Reading side-chain swaps in a minibinder against a macro domain

The surface this binder covered on its target, a macro domain-containing protein, was made almost entirely of loops. It offered small glycines and alanines, several aliphatic side chains, a tyrosine, a tryptophan and a few basic residues. The binder was a helical miniprotein of 90 residues.

Target sequence: MTSKVTDIFVFGSNLAGIHGAGAARFAVLHHGAIYGRGIGIQGRSYGIPTKGWKIETLPLEEISGYVERFKEFARSNPDWTFYITPIGCGLAGYKRPQIRPMFDGMPENCRFAETWEDADL

Starting binder: QSEGNLSPEEKAQKKADKRFAKQYAKLFDEFEKDSAKFKGRDIYKDTKELTQIVAQGDLKALAEFKAKIDPDLFKLMLKFVLKIKKAIAQ

Here is the predicted structure of the unmutated complex.
Amino acid sequence: MTSKVTDIFVFGSNLAGIHGAGAARFAVLHHGAIYGRGIGIQGRSYGIPTKGWKIETLPLEEISGYVERFKEFARSNPDWTFYITPIGCGLAGYKRPQIRPMFDGMPENCRFAETWEDADL
Amino acid sequence: QSEGNLSPEEKAQKKADKRFAKQYAKLFDEFEKDSAKFKGRDIYKDTKELTQIVAQGDLKALAEFKAKIDPDLFKLMLKFVLKIKKAIAQ
């Protein structure tokens, strides 16, 4: 009846996997994110693309599609806990109210990180 | 708005992040311009693959990648990837 809970740091990435700034750099330093991997699970982290190959901001519709892929992955891994940062709200330039509704219907093993409460930033 | 809530460290990090994004975009634009004459390759896919190989230090994969790429294009790609690696280390 014992299962190991693994905490997964969910961060906003670029499609090229160039984790040189913001939460992506933090993920490389602390959570095993992999340079060159722009999408999905990597070490103890998960990349949701919010920027493209040249680190240009992706349209909200494209980000929403990647968030849906994330939610499906989280549903498939109920023994893990996903801590979701305000993806798209750093260099990509979106505001938290534009992004947060994308996570409606997320599974019970997903949690918003404390950094959502700094929404004015 | 809580624009005054950032610590000095957080302000410095945001500034550094913006500098990196500008540097990367400039380097990528230069790479695209220099590589424009090489047709028949998906340079975005190729660059992603090389970035992973270099980050992993996989010399066998590097040799295999080099063998399938025009030598002049490979030099441009490697130069770009190494410049990005250096920029990240700063």

All structures and binding effects described here were computed, so none should be taken as an experimental result. Each step altered the incumbent, meaning the best design so far, and was compared with it. Swaps always refer to binder positions and were carried forward only where stated.

1. S2K put a lysine in place of Ser2, a binder loop residue with no steady hold on the target. The prediction was essentially unchanged. The lysine found no lasting partner either, which probably explains why the added charge mattered so little.

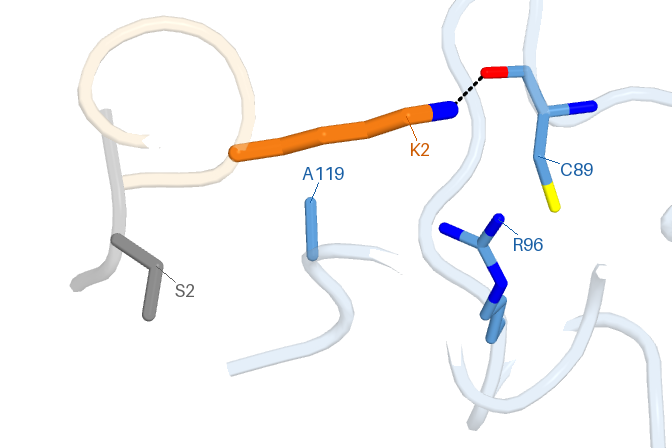
S2K is shown with the old binder laid onto the new pose, the old side chain in gray, the new one in orange and target Cys89, Arg96 and Ala119 in blue. Throughout, dashed lines are the polar contacts of just the one model drawn; the text follows the consensus of the predictions, so the two can differ.

2. D17Y replaced Asp17 in the binder's first helix, which rested against target Ala21 and hydrogen-bonded to the backbone of Gly22. The variant was predicted to bind more weakly. It could not be placed reliably, but a bulky ring plausibly suited this spot less than a short polar side chain did.

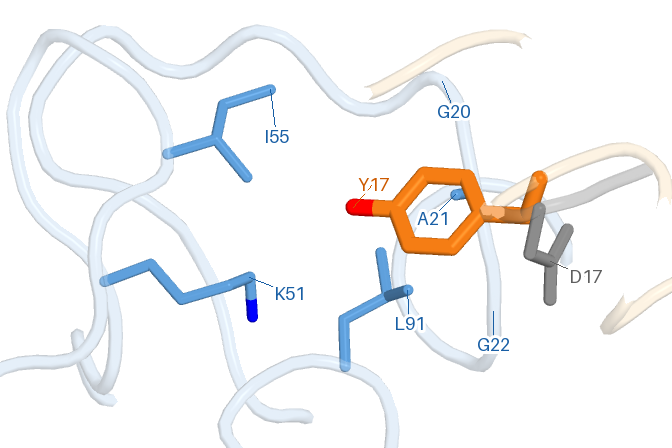
D17Y is laid onto the earlier design's pose, near target Ala21, Gly22 and Leu91.

3. D17E lengthened that same aspartate, while Y24R removed a helix 1 tyrosine that lay against target Ile18, Lys54 and Ile55 and hydrogen-bonded to the Trp53 backbone. The pair came out far behind in the prediction, with no dependable pose. Putting a charge between isoleucines could be costly, although the effects of the two swaps were not separated.

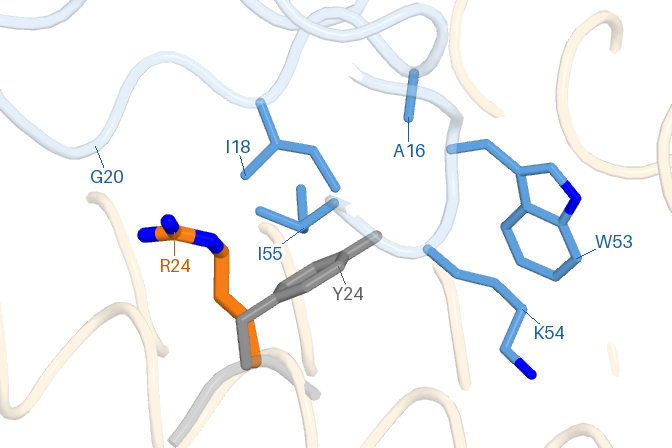
Y24R appears with target Ile18, Trp53, Lys54 and Ile55.

4. S2N changed the loop serine, which lacked a steady target contact, to asparagine. This was predicted to be harmless but no help. Asn2 also stayed unengaged, and a hydrogen bond from the backbone of binder Ile88 to target Arg25 disappeared at no apparent cost.

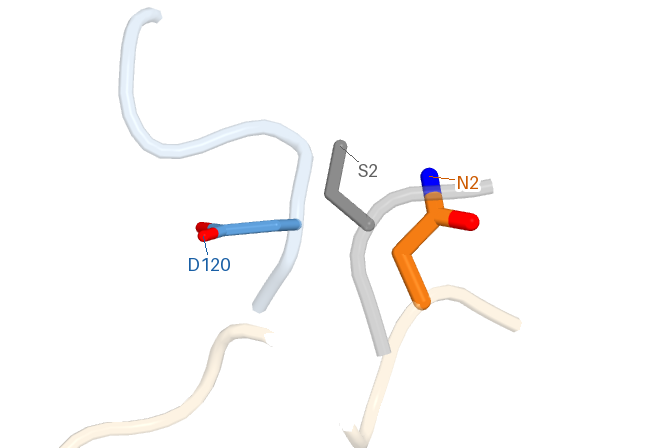
S2N is drawn with target Asp120, the old binder laid onto the new pose.

5. Y44M exchanged a helix 2 tyrosine that leaned on target Trp53. The variant came out level with the incumbent in the prediction. Methionine kept the tryptophan contact, suggesting that this position did not require an aromatic ring.

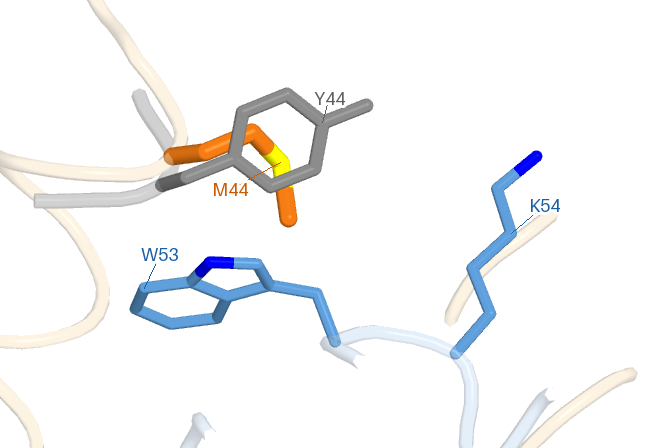
Y44M is shown beside target Trp53 and Lys54.

6. F20L and Q52N came together. Binder Phe20, in helix 1, had covered target Ile18 and Gly20, while Gln52, in helix 2, had touched target Gly36 and hydrogen-bonded to its backbone. The design was predicted to bind much more weakly, and its placement was uncertain. Both replacements were shorter and may have fallen short of their partners, but neither can be blamed alone.

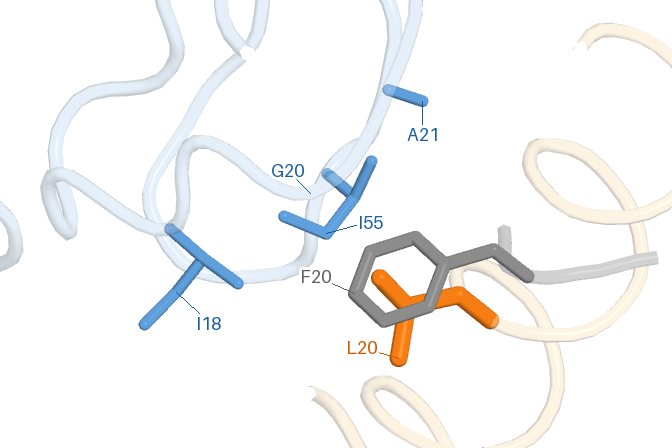
F20L appears with target Ile18, Gly20, Ala21 and Ile55.

7. Q52R put arginine in place of the glutamine that met target Gly36. It came out ahead in the prediction and became the incumbent. Arg52 preserved both the packing and the backbone hydrogen bond at Gly36, and it also reached target Ile34. That extra nonpolar contact was the likely benefit, and the gain came despite loss of the bond between binder Ile88 and target Arg25.

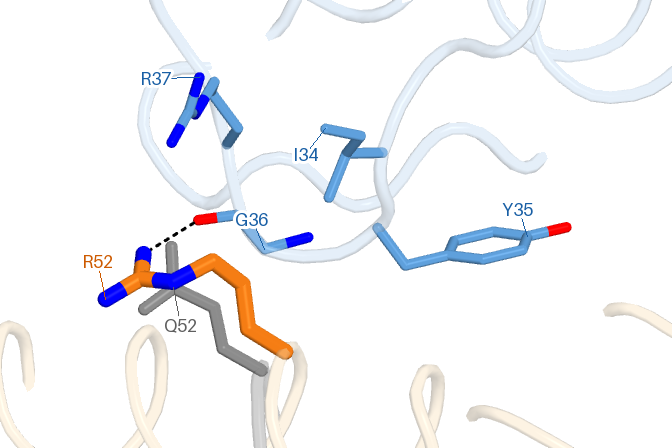
Q52R is shown with target Ile34, Tyr35, Gly36 and Arg37.

8. Y44R replaced the binder tyrosine lying against target Trp53. The swap was predicted to be helpful and was carried forward with Q52R. Arg44 still lay against the tryptophan, although binder Glu32 lost its salt bridge to target Lys54. Since neutral methionine had made no difference, a cation–π attraction between arginine and the electron-rich indole ring is a reasonable inference.

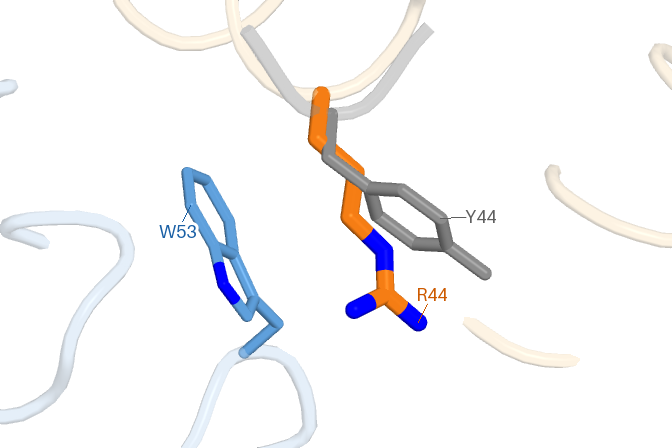
Y44R is drawn next to target Trp53.

9. F20V and D29R altered two helix 1 residues, the phenylalanine over target Ile18 and Gly20 and an aspartate salt-bridged to target Lys54. The combination was predicted to be very harmful, and no trustworthy pose emerged. Valine offered less surface, and arginine could have repelled the lysine, so either or both may have contributed.

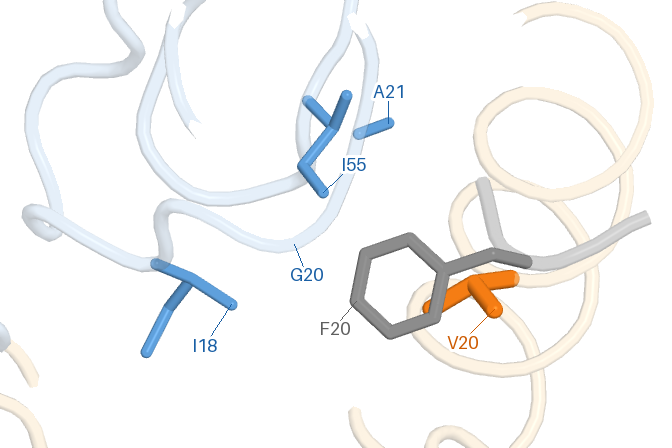
F20V is laid onto the earlier design's pose, near target Ile18 and Gly20.

10. F20W enlarged the ring covering target Ile18 and Gly20. This variant was predicted to bind more weakly. Tryptophan kept those neighbors and added target Ala21 and Ile55, so the contacts alone did not explain the loss. Touching more of the target was no guarantee of a better fit.

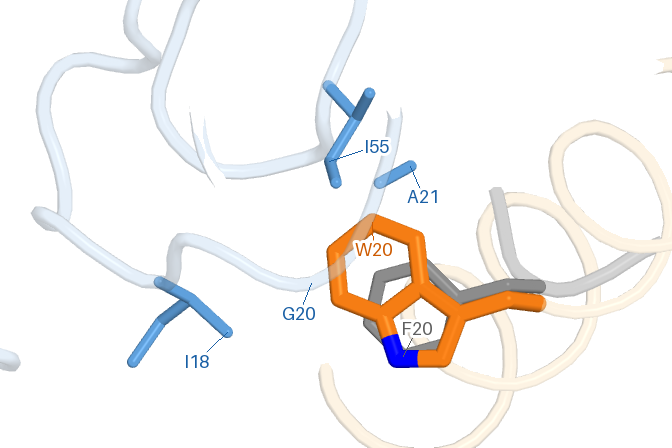
F20W appears among target Ile18, Gly20, Ala21 and Ile55.

11. F20N traded the same phenylalanine for a small amide. It came out behind in the prediction. Asn20 lost target Ile18 and only grazed Gly20. Binder Tyr24 shifted onto target Gly20, giving up Lys54 and its bond to the Trp53 backbone, and binder Ala21 left target Leu91. Fresh contacts from binder Phe28 and Glu32 did not compensate. The phenyl ring may therefore have helped seat the whole helix.

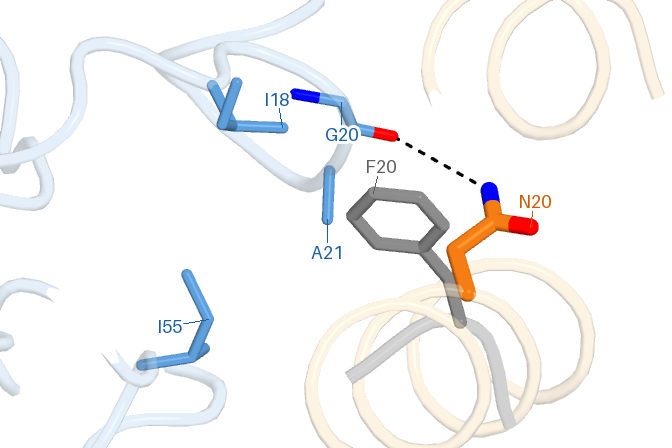
F20N is shown with target Ile18, Gly20, Ala21 and Ile55.

12. F20T and F28Q removed two helix 1 rings, Phe20 from target Ile18 and Gly20, and Phe28 from target Trp53 and Lys54. The result was predicted to bind far more weakly and had no well-defined pose. Lost packing at position 20 would fit the earlier steps, but the share due to F28Q was unknown.

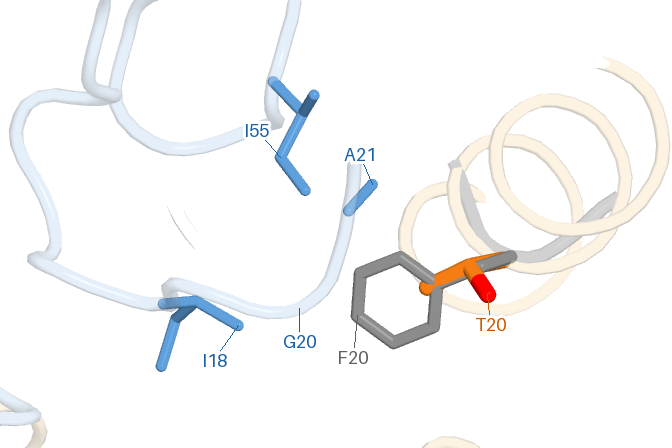
F20T is overlaid on the earlier design's pose, beside target Ile18 and Gly20.

13. R44E reversed the charge of the binder residue resting on target Trp53. The swap was predicted to be harmful. Glutamate still touched the ring, binder Thr47 joined it there, and binder Lys48 gained a hydrogen bond to the backbone of target Leu15. A loss despite those additions supported the idea that the tryptophan favored a positive neighbor.

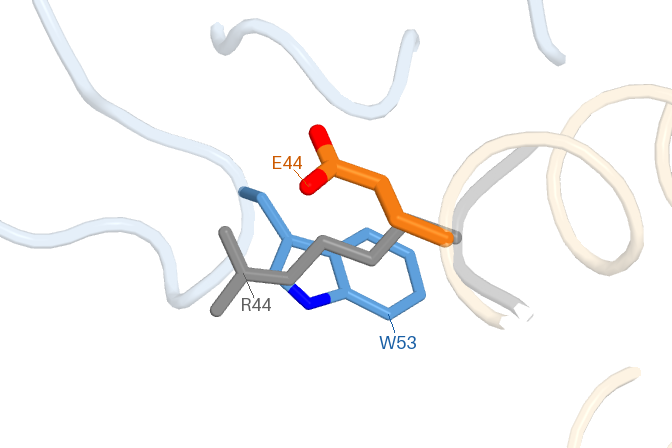
R44E is drawn beside target Trp53.

14. I84D replaced Ile84 in binder helix 4, which nestled against target Ile18. The design fell far behind the incumbent in the prediction and could not be positioned with confidence. A carboxylate would be expected to pay heavily for shedding water beside a hydrocarbon side chain.

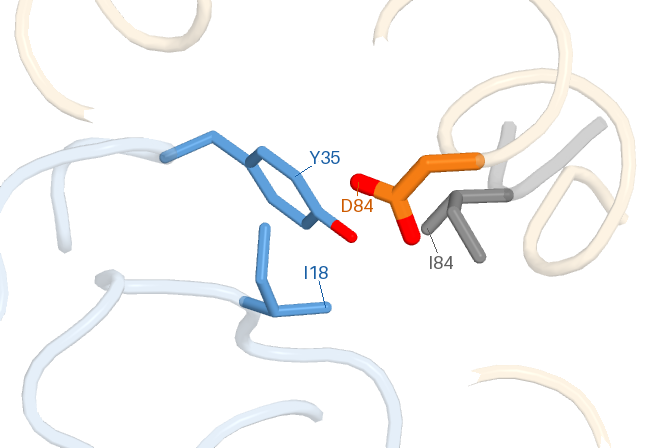
I84D appears with target Ile18 and Tyr35.

15. K48Y exchanged a helix 2 lysine that ran along target Ala16, Gly36 and Trp53. The variant was predicted to bind more weakly. Tyrosine retained Ala16 and Trp53 but not Gly36. Losing either the flexible reach or the positive charge near the tryptophan could account for this.

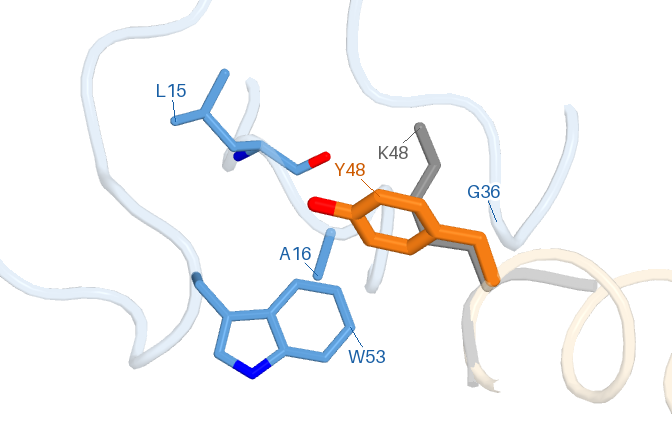
K48Y is shown with target Leu15, Ala16, Gly36 and Trp53.

16. I84N put a neutral amide where the binder isoleucine met target Ile18. It was predicted to be very harmful, leaving no reliable pose. With asparagine faring much like aspartate, the common problem was probably lost hydrophobic packing more than charge itself.

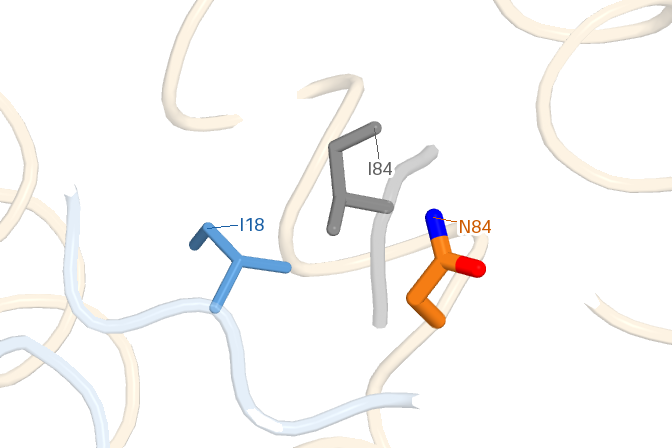
I84N is laid onto the earlier design's pose, next to target Ile18.

17. F28A trimmed the binder ring touching target Trp53 and Lys54, and K48R replaced the lysine along target Ala16, Gly36 and Trp53. Together they were predicted to bind much more tightly, and both entered the incumbent. Ala28 only brushed the ring's former partners, while Arg48 kept those of the lysine. Binder Glu32 regained its salt bridge to target Lys54, and binder Thr47 met Trp53. Less bulk may have let the helices settle, or arginine may have suited the tryptophan better, but neither swap was tested alone.

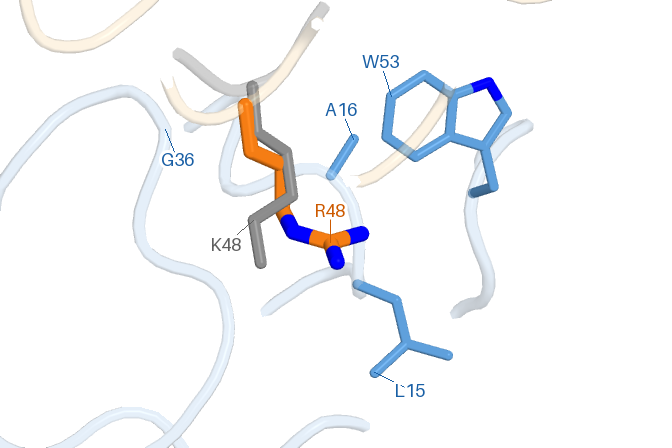
K48R appears with target Leu15, Ala16, Gly36 and Trp53.

18. R52H replaced the arginine that contacted target Ile34 and Gly36 and hydrogen-bonded to the latter's backbone. Predicted binding stayed about the same, so arginine remained. Histidine held only Ile34, suggesting that reaching this side chain mattered more than keeping the hydrogen bond.

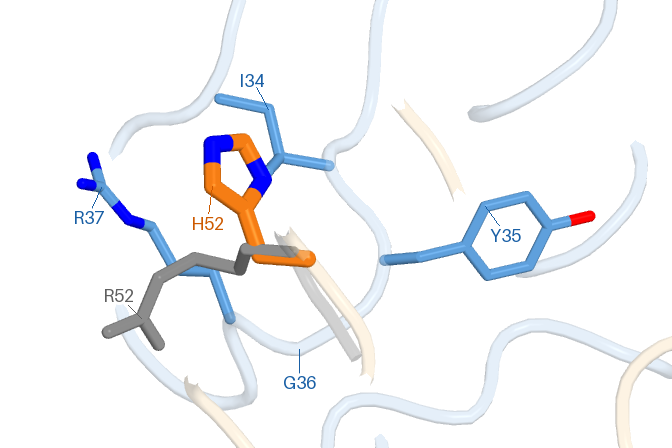
R52H is drawn with target Ile34, Tyr35, Gly36 and Arg37.

19. K85F changed a helix 4 lysine that had no consistent partner on the target. The variant came out ahead in the prediction and was kept. Phe85 settled against target Tyr35, probably extending the nonpolar interface with a contact between rings.

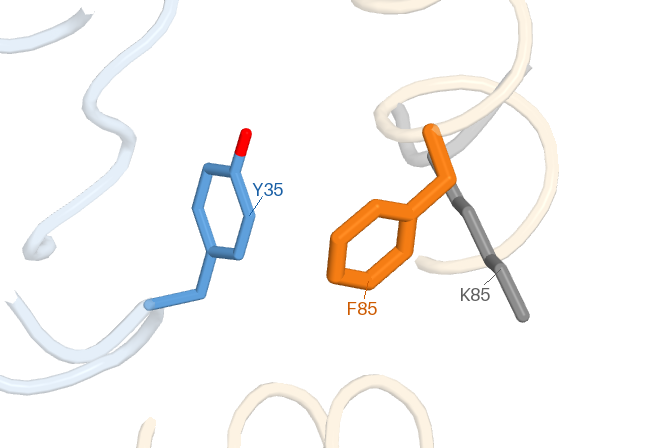
K85F is shown beside target Tyr35.

The best design overall carried F28A, Y44R, K48R, Q52R and K85F. It was predicted to bind much more tightly than the start, with a confidently modelled interface.

Final binder: QSEGNLSPEEKAQKKADKRFAKQYAKLADEFEKDSAKFKGRDIRKDTRELTRIVAQGDLKALAEFKAKIDPDLFKLMLKFVLKIFKAIAQ

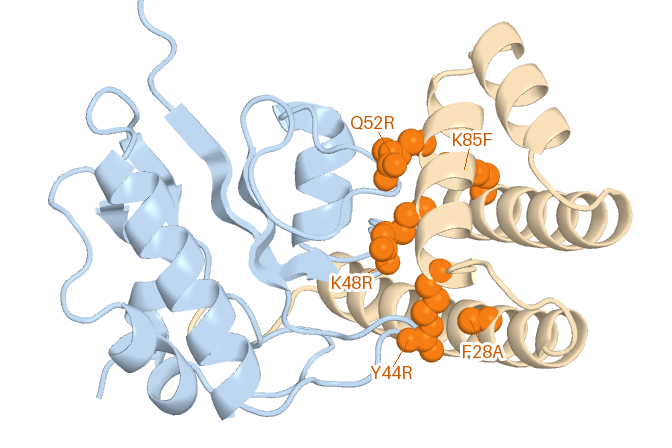
The whole final complex shows the target in pale blue and the binder in pale orange, with side chains that differ from the start as orange spheres.

Taken together, the predictions favored a hydrophobic center around target Ile18, supplied by binder Phe20, Tyr24 and Ile84. Phenylalanine did better at position 20 than either a larger ring or a small amide, and position 84 appeared to need a nonpolar side chain. Binder Asp17 and Tyr24 added hydrogen bonds to the target backbone, and Asp29 and Glu32 paired with target Lys54. The evidence for Tyr24 and Asp29 came only from double swaps, and Glu32 was never varied.

Around that center, the predictions favored arginine at binder position 44 against target Trp53, and Arg48 in combination with a small Ala28. They also favored arginine or histidine at 52 to reach target Ile34, and phenylalanine at 85 against target Tyr35. Position 2 was indifferent to the swaps tried. The changes to avoid, by these predictions, were polar side chains facing target Ile18, an acid at binder position 44, and tyrosine at 17 or 48.